# Side-chain replacements in a nanobody against human valine–tRNA ligase

The target is the GST C-terminal domain of human valine–tRNA ligase: GSRAAVLVQQWVSYADTELIPAACGATLPALGLRSSAQDPQAVLGALGRALSPLEEWLRLHTYLAGEAPTLADLAAVTALLLPFRYVLDPPARRIWNNVTRWFVTCVRQPEFRAVLGEVVLYSGARPLSHQ

The starting nanobody, numbered sequentially along its chain, is: EVQLVESGGRLVRTGGSLRLSCAASGFTSSIGYMGWFRQAPGKEREVVAAINRSGGGTWHADFVKGRFTISRDNAKNTVYLQMNSLKPEDTAVYYCAAGRGVGSVIYPSGYDYWGQGTQVTVSS

Here is the predicted structure of the unmutated complex.
């Protein structure tokens, strides 16, 4: 296949094996839907580790597999819906600026809106933990 | 394990400038972001600024916007805080911190590693 087809498959696999587990781990406790023995800092750490390769790649690329969105972008955006809805507040989004730029770019496009509907970003009014 | 060592804190006059440095060593590949915090006597530790791994994404607290700038030199694994137009209320111990997580960049609980602190004193 083409370089683009290889990249699509690699990022879809990354979304399934790395992004989804980290996203679920970070968001379910934040929503109170999971009483977990897991350290809250550890689950946020796992999400950060999963975001780092995505952030580095997106610093130099518009979409994951080229200049147009593909299934890779849909898979990765879908994996990150809950983090952007409940975890990544405005300060965090400034830190993860390339992931944020890419996410917002994708979810505002007609093809994504048709699948995902209206996407709401976390306002940051409520921190995930009080200590 | 990651070690953080701050340097550059000293006495300066109101209106003066100072640059703090934080050298990171160890397993720094695990770090997703770094930040500067400060703590004045009798007060809680508060976030000053944060920066991502590449240096392109930054956040600054409102009380330092326009006066302080966080930056980094990736070749040296070193993060800086350039402090301009210093005021007596900026007097504090400044701490470098590094985190692996997300979503809590403005709270100490979002950071896994901490330096020893460096004293900044701003005199009238």
């Amino acid at each position: 296949g083409s370089r683009a087809a290889v990249l699509v498959q690699q990022w879809v696999s990354y979304a399934d094996t790395e992004l989804i587990p980290a996203a679920c781990g970070a968001t379910l406790p934040a929503l109170g839907l999971r009483s977990s023995a897991q350290d809250p800092q550890a689950v946020l750490g796992a999400l950060g580790r999963a975001l780092s390769p995505l952030e580095e790649w997106l610093r130099l690329h518009t979409y994951l597999a080229g200049e147009a969105p593909t299934l890779a972008d849909l898979a990765a955006v879908t994996a990150l819906l809950l983090p952007f809805r409940y975890v990544l507040d405005p300060p965090a989004r400034r830190i993860w600026n390339n992931v944020t730029r890419w996410f917002v770019t994708c979810v505002r496009q007609p093809e994504f809106r048709a699948v995902l509907g209206e996407v709401v970003l976390y306002s940051g009014a409520r921190p995930l933990s009080h200590q | 394990e990651v070690q953080l060592v701050e340097s550059g804190g000293r006495l300066v006059r109101t209106g003066g400038s100072l640059r703090l440095s934080c050298a990171a060593s160890g397993f720094t590949s695990s770090i997703g972001y770094m930040g500067w915090f400060r703590q004045a006597p009798g007060k809680e530790r508060e976030v000053v600024a944060a920066i991502n791994r590449s240096g392109g994404g930054t956040w600054h607290a409102d009380f330092v916007k326009g006066r302080f700038t966080i930056s980094r030199d990736n070749a040296k694994n070193t993060v800086y805080l350039q402090m301009n137009s210093l005021k007596p209320e900026d007097t504090a111990v400044y701490y470098c911190a590094a985190g692996r997580g997300v979503g809590s960049v403005i709270y100490p609980s979002g950071y896994d590693y901490w330096g020893q602190g460096t004293q900044v004193t701003v005199s009238s």

Every structure and binding outcome described here is a computed prediction, not a measurement.

## Glycine 32 to leucine, glycine 103 to tyrosine, serine 109 to glutamate

This mutant is predicted to bind about as well as the starting design, which remains the current lead. Leu32 meets target Gly48, Tyr103 reaches target Leu44 and the backbone of Arg126 to Leu128, and Glu109 keeps a backbone hydrogen bond to target Gln41. Binder Tyr33 and Ala50 lose target Ile95, possibly offsetting the gains.

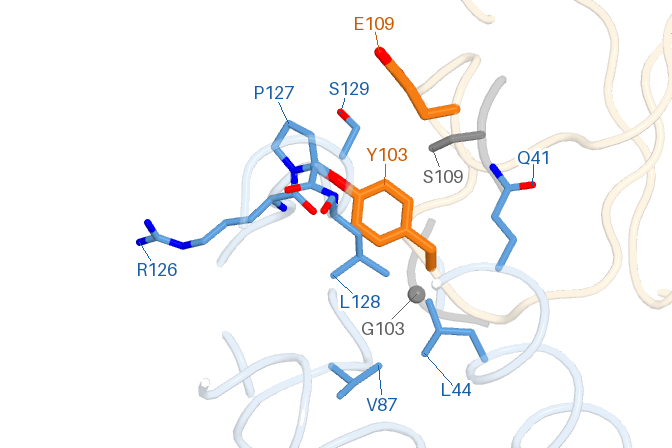
Glycine 103 to tyrosine and serine 109 to glutamate (old gray, new orange), with target Gln41, Leu44 and Arg126 to Ser129 (blue). Throughout, dashed lines are the polar contacts of just the one model drawn; the text follows the consensus of the predictions, so the two can differ.

## Glycine 32 to phenylalanine, arginine 53 to isoleucine

The pair comes out ahead in the prediction and becomes the current lead. Where glycine offered little contact, Phe32 lies against target Gly48, Arg49, Ser52 and Trp96. Ile53 gives up a salt bridge to target Glu56. The ring's packing may outweigh that loss, although neither replacement is tested alone.

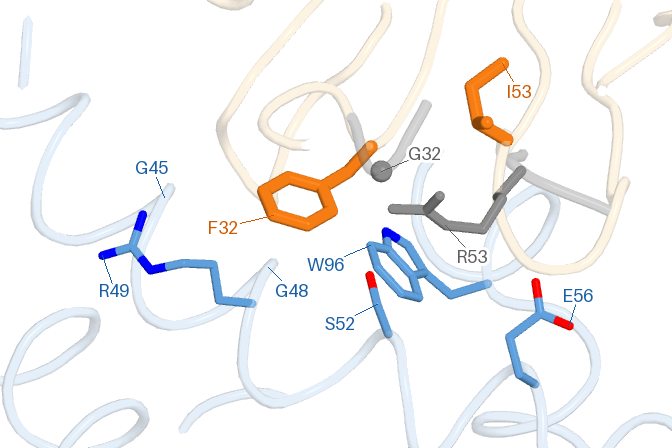
Glycine 32 to phenylalanine and arginine 53 to isoleucine, with target Gly48, Arg49, Ser52, Glu56 and Trp96.

## Glycine 103 to serine, serine 109 to glycine

Predicted binding worsens, and the mutant is dropped. Ser103 only grazes the target, while Gly109 loses a backbone hydrogen bond to target Gln41 and packing against Gln131. Glycine's flexibility may also loosen the binder's CDR3 loop.

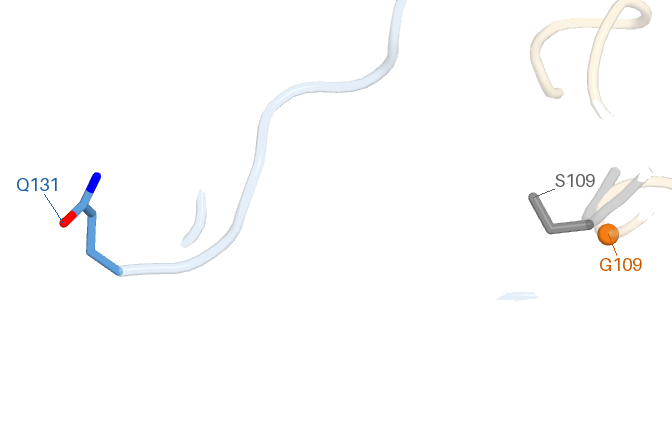
Serine 109 to glycine, with target Gln131.

## Isoleucine 53 to serine, serine 109 to glycine

This mutant falls behind the current lead in the prediction. Neither residue at binder position 53 holds a lasting contact, but the nanobody shifts, moving Phe32 from target Gly48 and Arg49 to Glu55 and Ile95. Gly109 is common to both setbacks, which suggests a cost without isolating it.

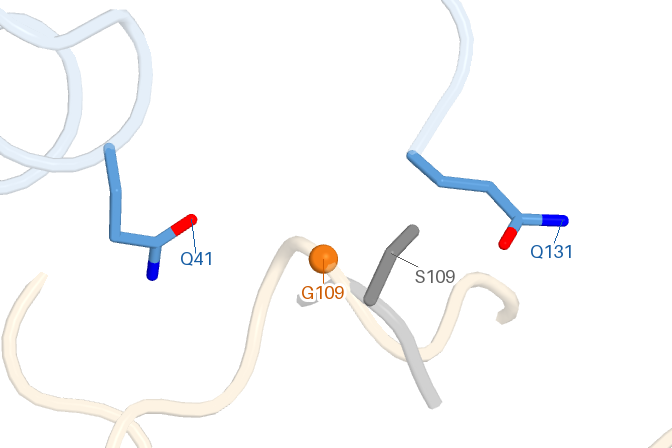
Serine 109 to glycine, with target Gln41 and Gln131.

## Aspartate 112 to glutamine

The replacement is predicted to be advantageous and is carried forward. Asp112 scarcely reaches target Gln41, whereas Gln112 rests against it and forms a hydrogen bond. A longer side chain whose amide both donates and accepts hydrogen bonds plausibly suits this partner.

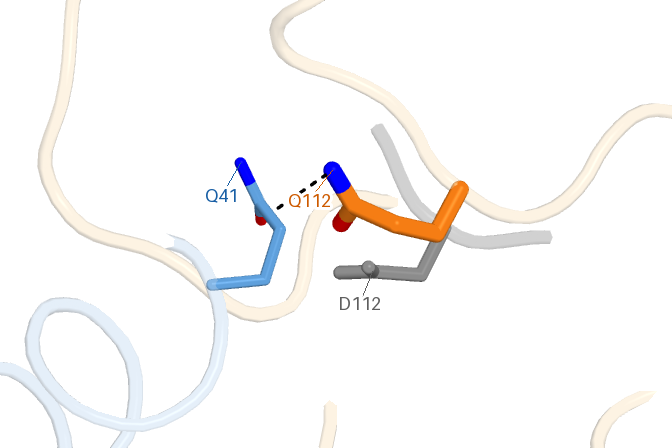
Aspartate 112 to glutamine, with target Gln41.

## Tyrosine 33 to phenylalanine

The mutant is predicted to bind far worse and is discarded. Either ring contacts target Ile95, while binder Val102 loses target Leu51 and CDR3 gains backbone hydrogen bonds. The hydroxyl appears important, but these contacts do not explain so large a penalty.

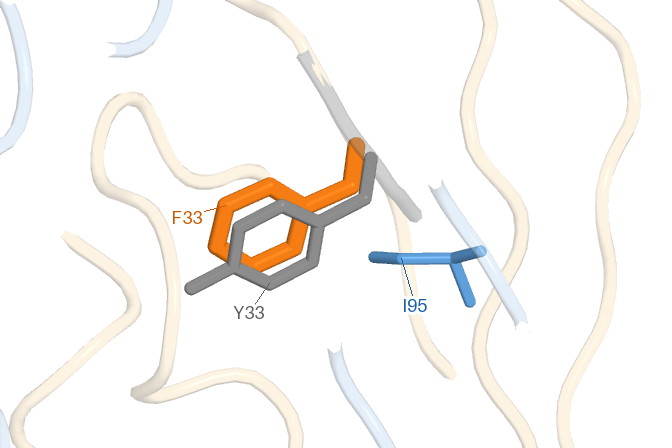
Tyrosine 33 to phenylalanine, with target Ile95.

## Phenylalanine 32 to isoleucine, serine 54 to alanine, serine 109 to glutamate

Slightly ahead in the prediction, this mutant becomes the current lead. Ile32 retains target Gly48, Arg49 and Trp96 but releases Gly45. Ala54 touches target Ser52 as well as Glu56, and Glu109 forms a salt bridge with target Arg126. The charge pair may help, but the small gain belongs to the combination.

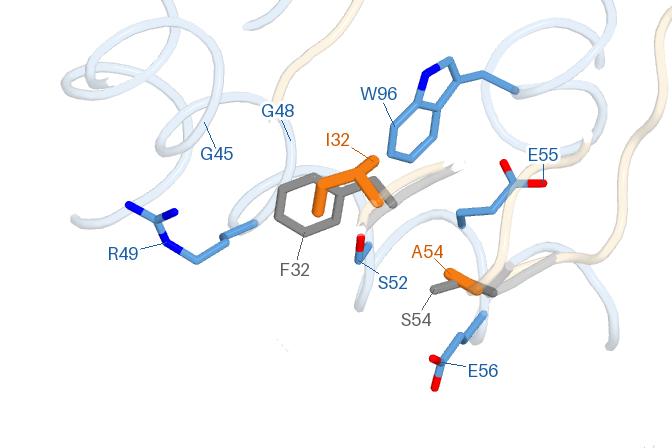
Phenylalanine 32 to isoleucine and serine 54 to alanine, with target Gly48, Arg49, Ser52, Glu56 and Trp96.

## Tyrosine 33 to tryptophan, arginine 100 to threonine, glutamate 109 to leucine

Together these replacements are predicted to be severely damaging, and none is kept. The nanobody cannot be placed reliably, so its new contacts are unknown. Crowding near target Ile95 or removal of the salt bridge to target Arg126 could contribute.

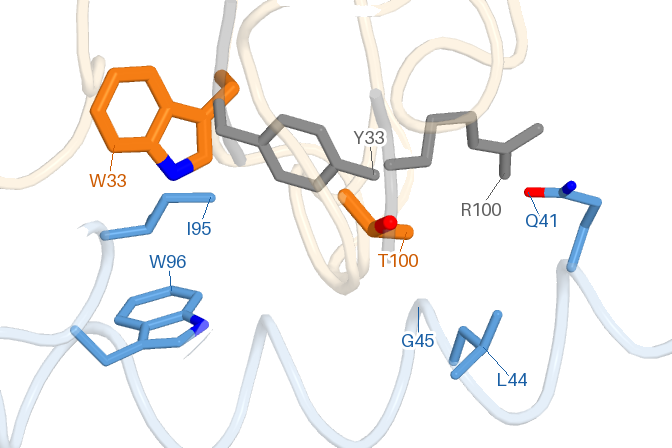
Arginine 100 to threonine and tyrosine 33 to tryptophan, with target Leu44, Gly45, Ile95 and Trp96.

## Alanine 54 to serine, isoleucine 106 to threonine

The pair is predicted to be tolerated, and the current lead stands. Ser54 hydrogen-bonds to target Glu56 and the Ser52 backbone, while Thr106 preserves contact with target Pro91. Binder Asn52 and Val102 both lose packing against target Trp96, perhaps cancelling the polar gains.

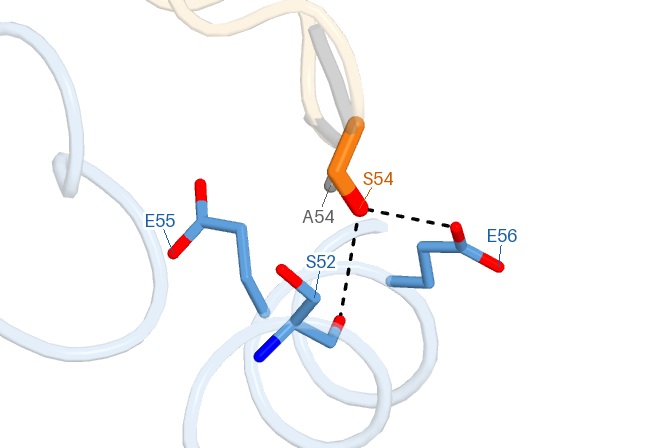
Alanine 54 to serine, with target Ser52, Glu55 and Glu56.

## Alanine 54 to serine, glycine 103 to tyrosine, serine 104 to arginine

Predicted binding hardly changes, and the mutant is set aside. Ser54 adds a hydrogen bond to target Glu56, and Tyr103 leans on target Leu44 and Val87. Against this, Arg104 loses serine's contact with target Pro127, and packing around target Trp96 again thins.

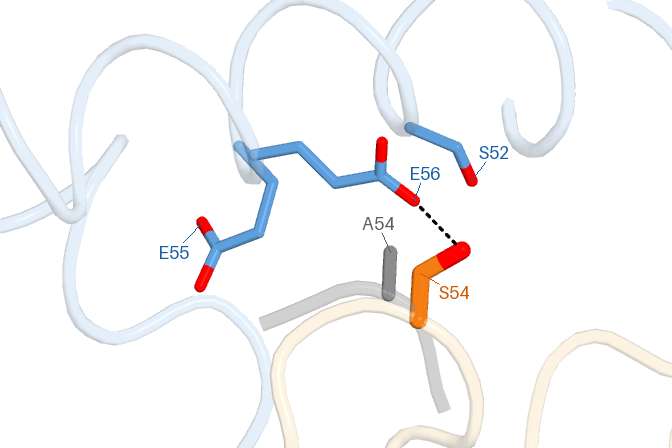
Alanine 54 to serine, beside target Ser52, Glu55 and Glu56.

## Tryptophan 59 to glutamine

This mutant comes out far behind in the prediction, so tryptophan stays. Trp59 lies against target Pro91 and Arg94, and without it no reliable binding arrangement emerges. Glutamine probably cannot replace the broad, flat surface that indole offers to proline and arginine.

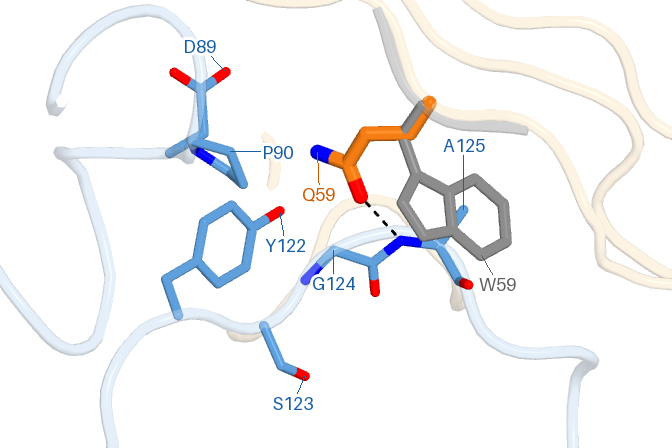
Tryptophan 59 to glutamine, with the old binder overlaid on the new pose, near target Asp89, Pro90 and Tyr122 to Ala125.

## Alanine 54 to histidine

Histidine is predicted to be tolerated but is not adopted. It keeps alanine's contacts with target Ser52 and Glu56 and hydrogen-bonds to the latter, while binder Asn52 loses target Trp96. The site seems to accommodate a larger polar group without rewarding it.

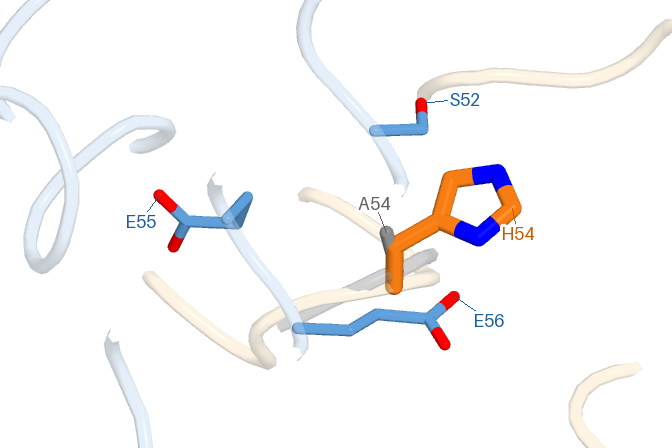
Alanine 54 to histidine, with target Ser52, Glu55 and Glu56.

## Alanine 54 to serine, glycine 103 to serine

This combination is predicted to bind better and becomes the current lead. Ser54 adds a hydrogen bond to target Ser52 and contact with Glu55, and Ser103 settles against target Val87, which glycine only brushed. The backbones of binder Gly55 and Val102 gain hydrogen bonds to target Glu56 and Trp96, respectively. Both serines appear in earlier mutants that bring no gain, so the benefit may depend on context.

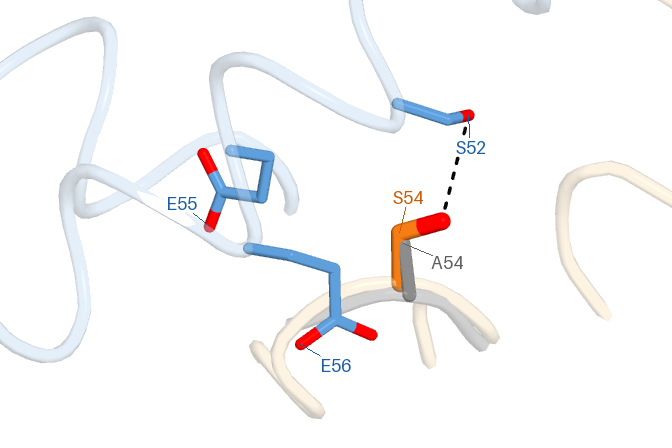
Alanine 54 to serine, alongside target Ser52, Glu55 and Glu56.

## Isoleucine 32 to phenylalanine

The mutant comes out level in the prediction, and isoleucine stays. Phe32 adds target Gly45 to the shared contacts with Gly48, Arg49 and Trp96, while binder Val102 trades target Leu44 and Gly48 for Leu88. Either hydrophobic side chain seems to cover this patch adequately.

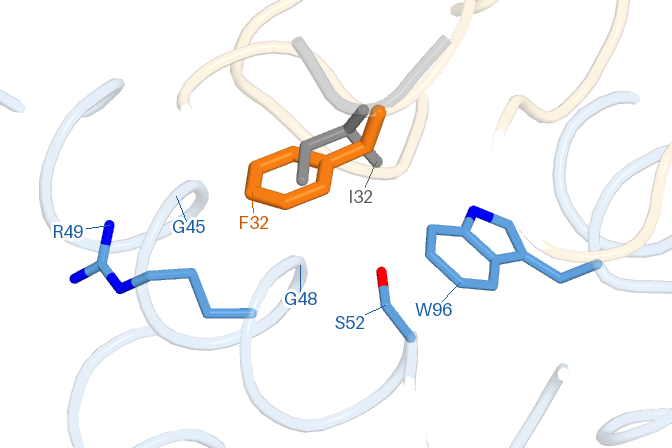
Isoleucine 32 to phenylalanine, with target Gly45, Gly48, Arg49 and Trp96.

## Arginine 100 to serine

Predicted to be neutral, this replacement is not retained. Arg100 merely skims the target, whereas Ser100 hydrogen-bonds to target Gln41. Binder Gln112 loses its own bond to that residue, suggesting an even exchange.

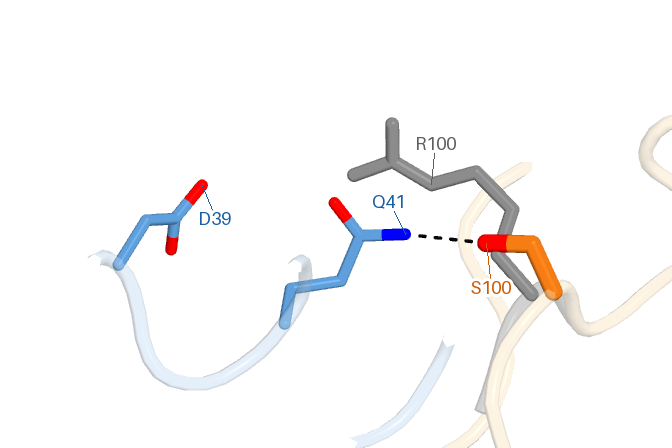
Arginine 100 to serine, with target Asp39 and Gln41.

## Serine 54 to glycine

Glycine is predicted to be tolerated, leaving the current lead unchanged. The hydrogen bond to target Ser52 disappears with most of the local packing, and binder Ile32 loses target Gly48 and Arg49. The contacts do not explain why this costs so little.

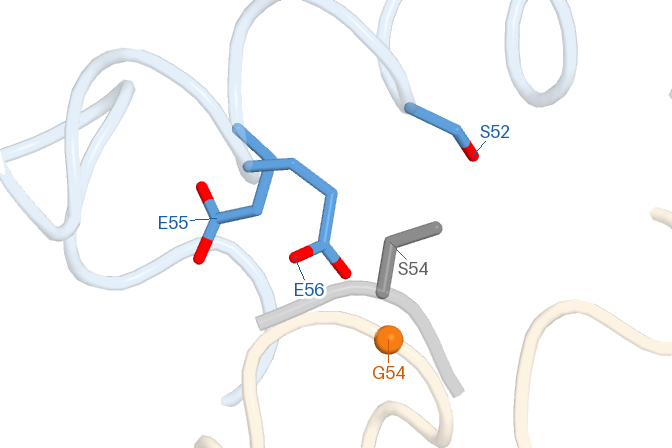
Serine 54 to glycine, with target Ser52, Glu55 and Glu56.

## The final design and what the target favors

The best design carries Ile32, Ile53, Ser103, Glu109 and Gln112, with position 54 restored to serine. It has a confidently modelled interface and is predicted to bind far better than the starting nanobody.

Its sequence is: EVQLVESGGRLVRTGGSLRLSCAASGFTSSIIYMGWFRQAPGKEREVVAAINISGGGTWHADFVKGRFTISRDNAKNTVYLQMNSLKPEDTAVYYCAAGRGVSSVIYPEGYQYWGQGTQVTVSS

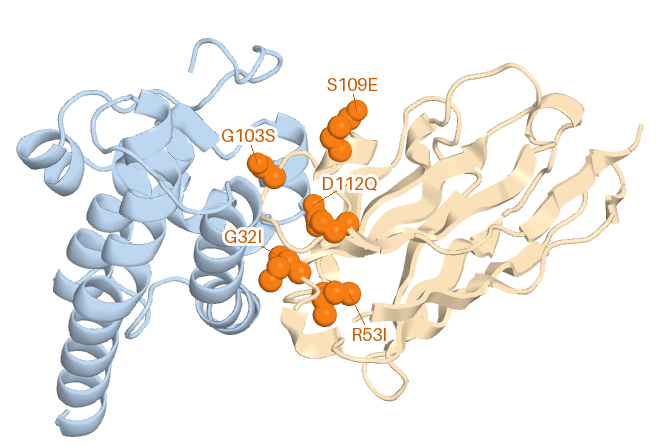
The final complex, with the target pale blue, the binder pale orange and side chains that differ from the start as orange spheres.

The predictions favor an aromatic and aliphatic core over target Pro91 to Trp96. Binder Trp59 covers target Pro91 and Arg94, while binder Tyr33, Asn52 and Val105 meet target Ile95. Binder Val102 spans target Leu44, Leu47, Gly48 and Trp96, although it is never varied.

Around this core, the predictions favor isoleucine or phenylalanine at binder position 32 and glutamine at 112, which reaches target Gln41. Binder Ser103 and Glu109 are supported only in combinations, and the latter's salt bridge is absent from the final model. Binder positions 54 and 100 appear permissive.

The replacements to avoid are tyrosine 33 to phenylalanine, tryptophan 59 to glutamine and, less certainly, glycine at binder position 109. Added peripheral contacts bring little predicted benefit when packing around target Ile95 or Trp96 is lost.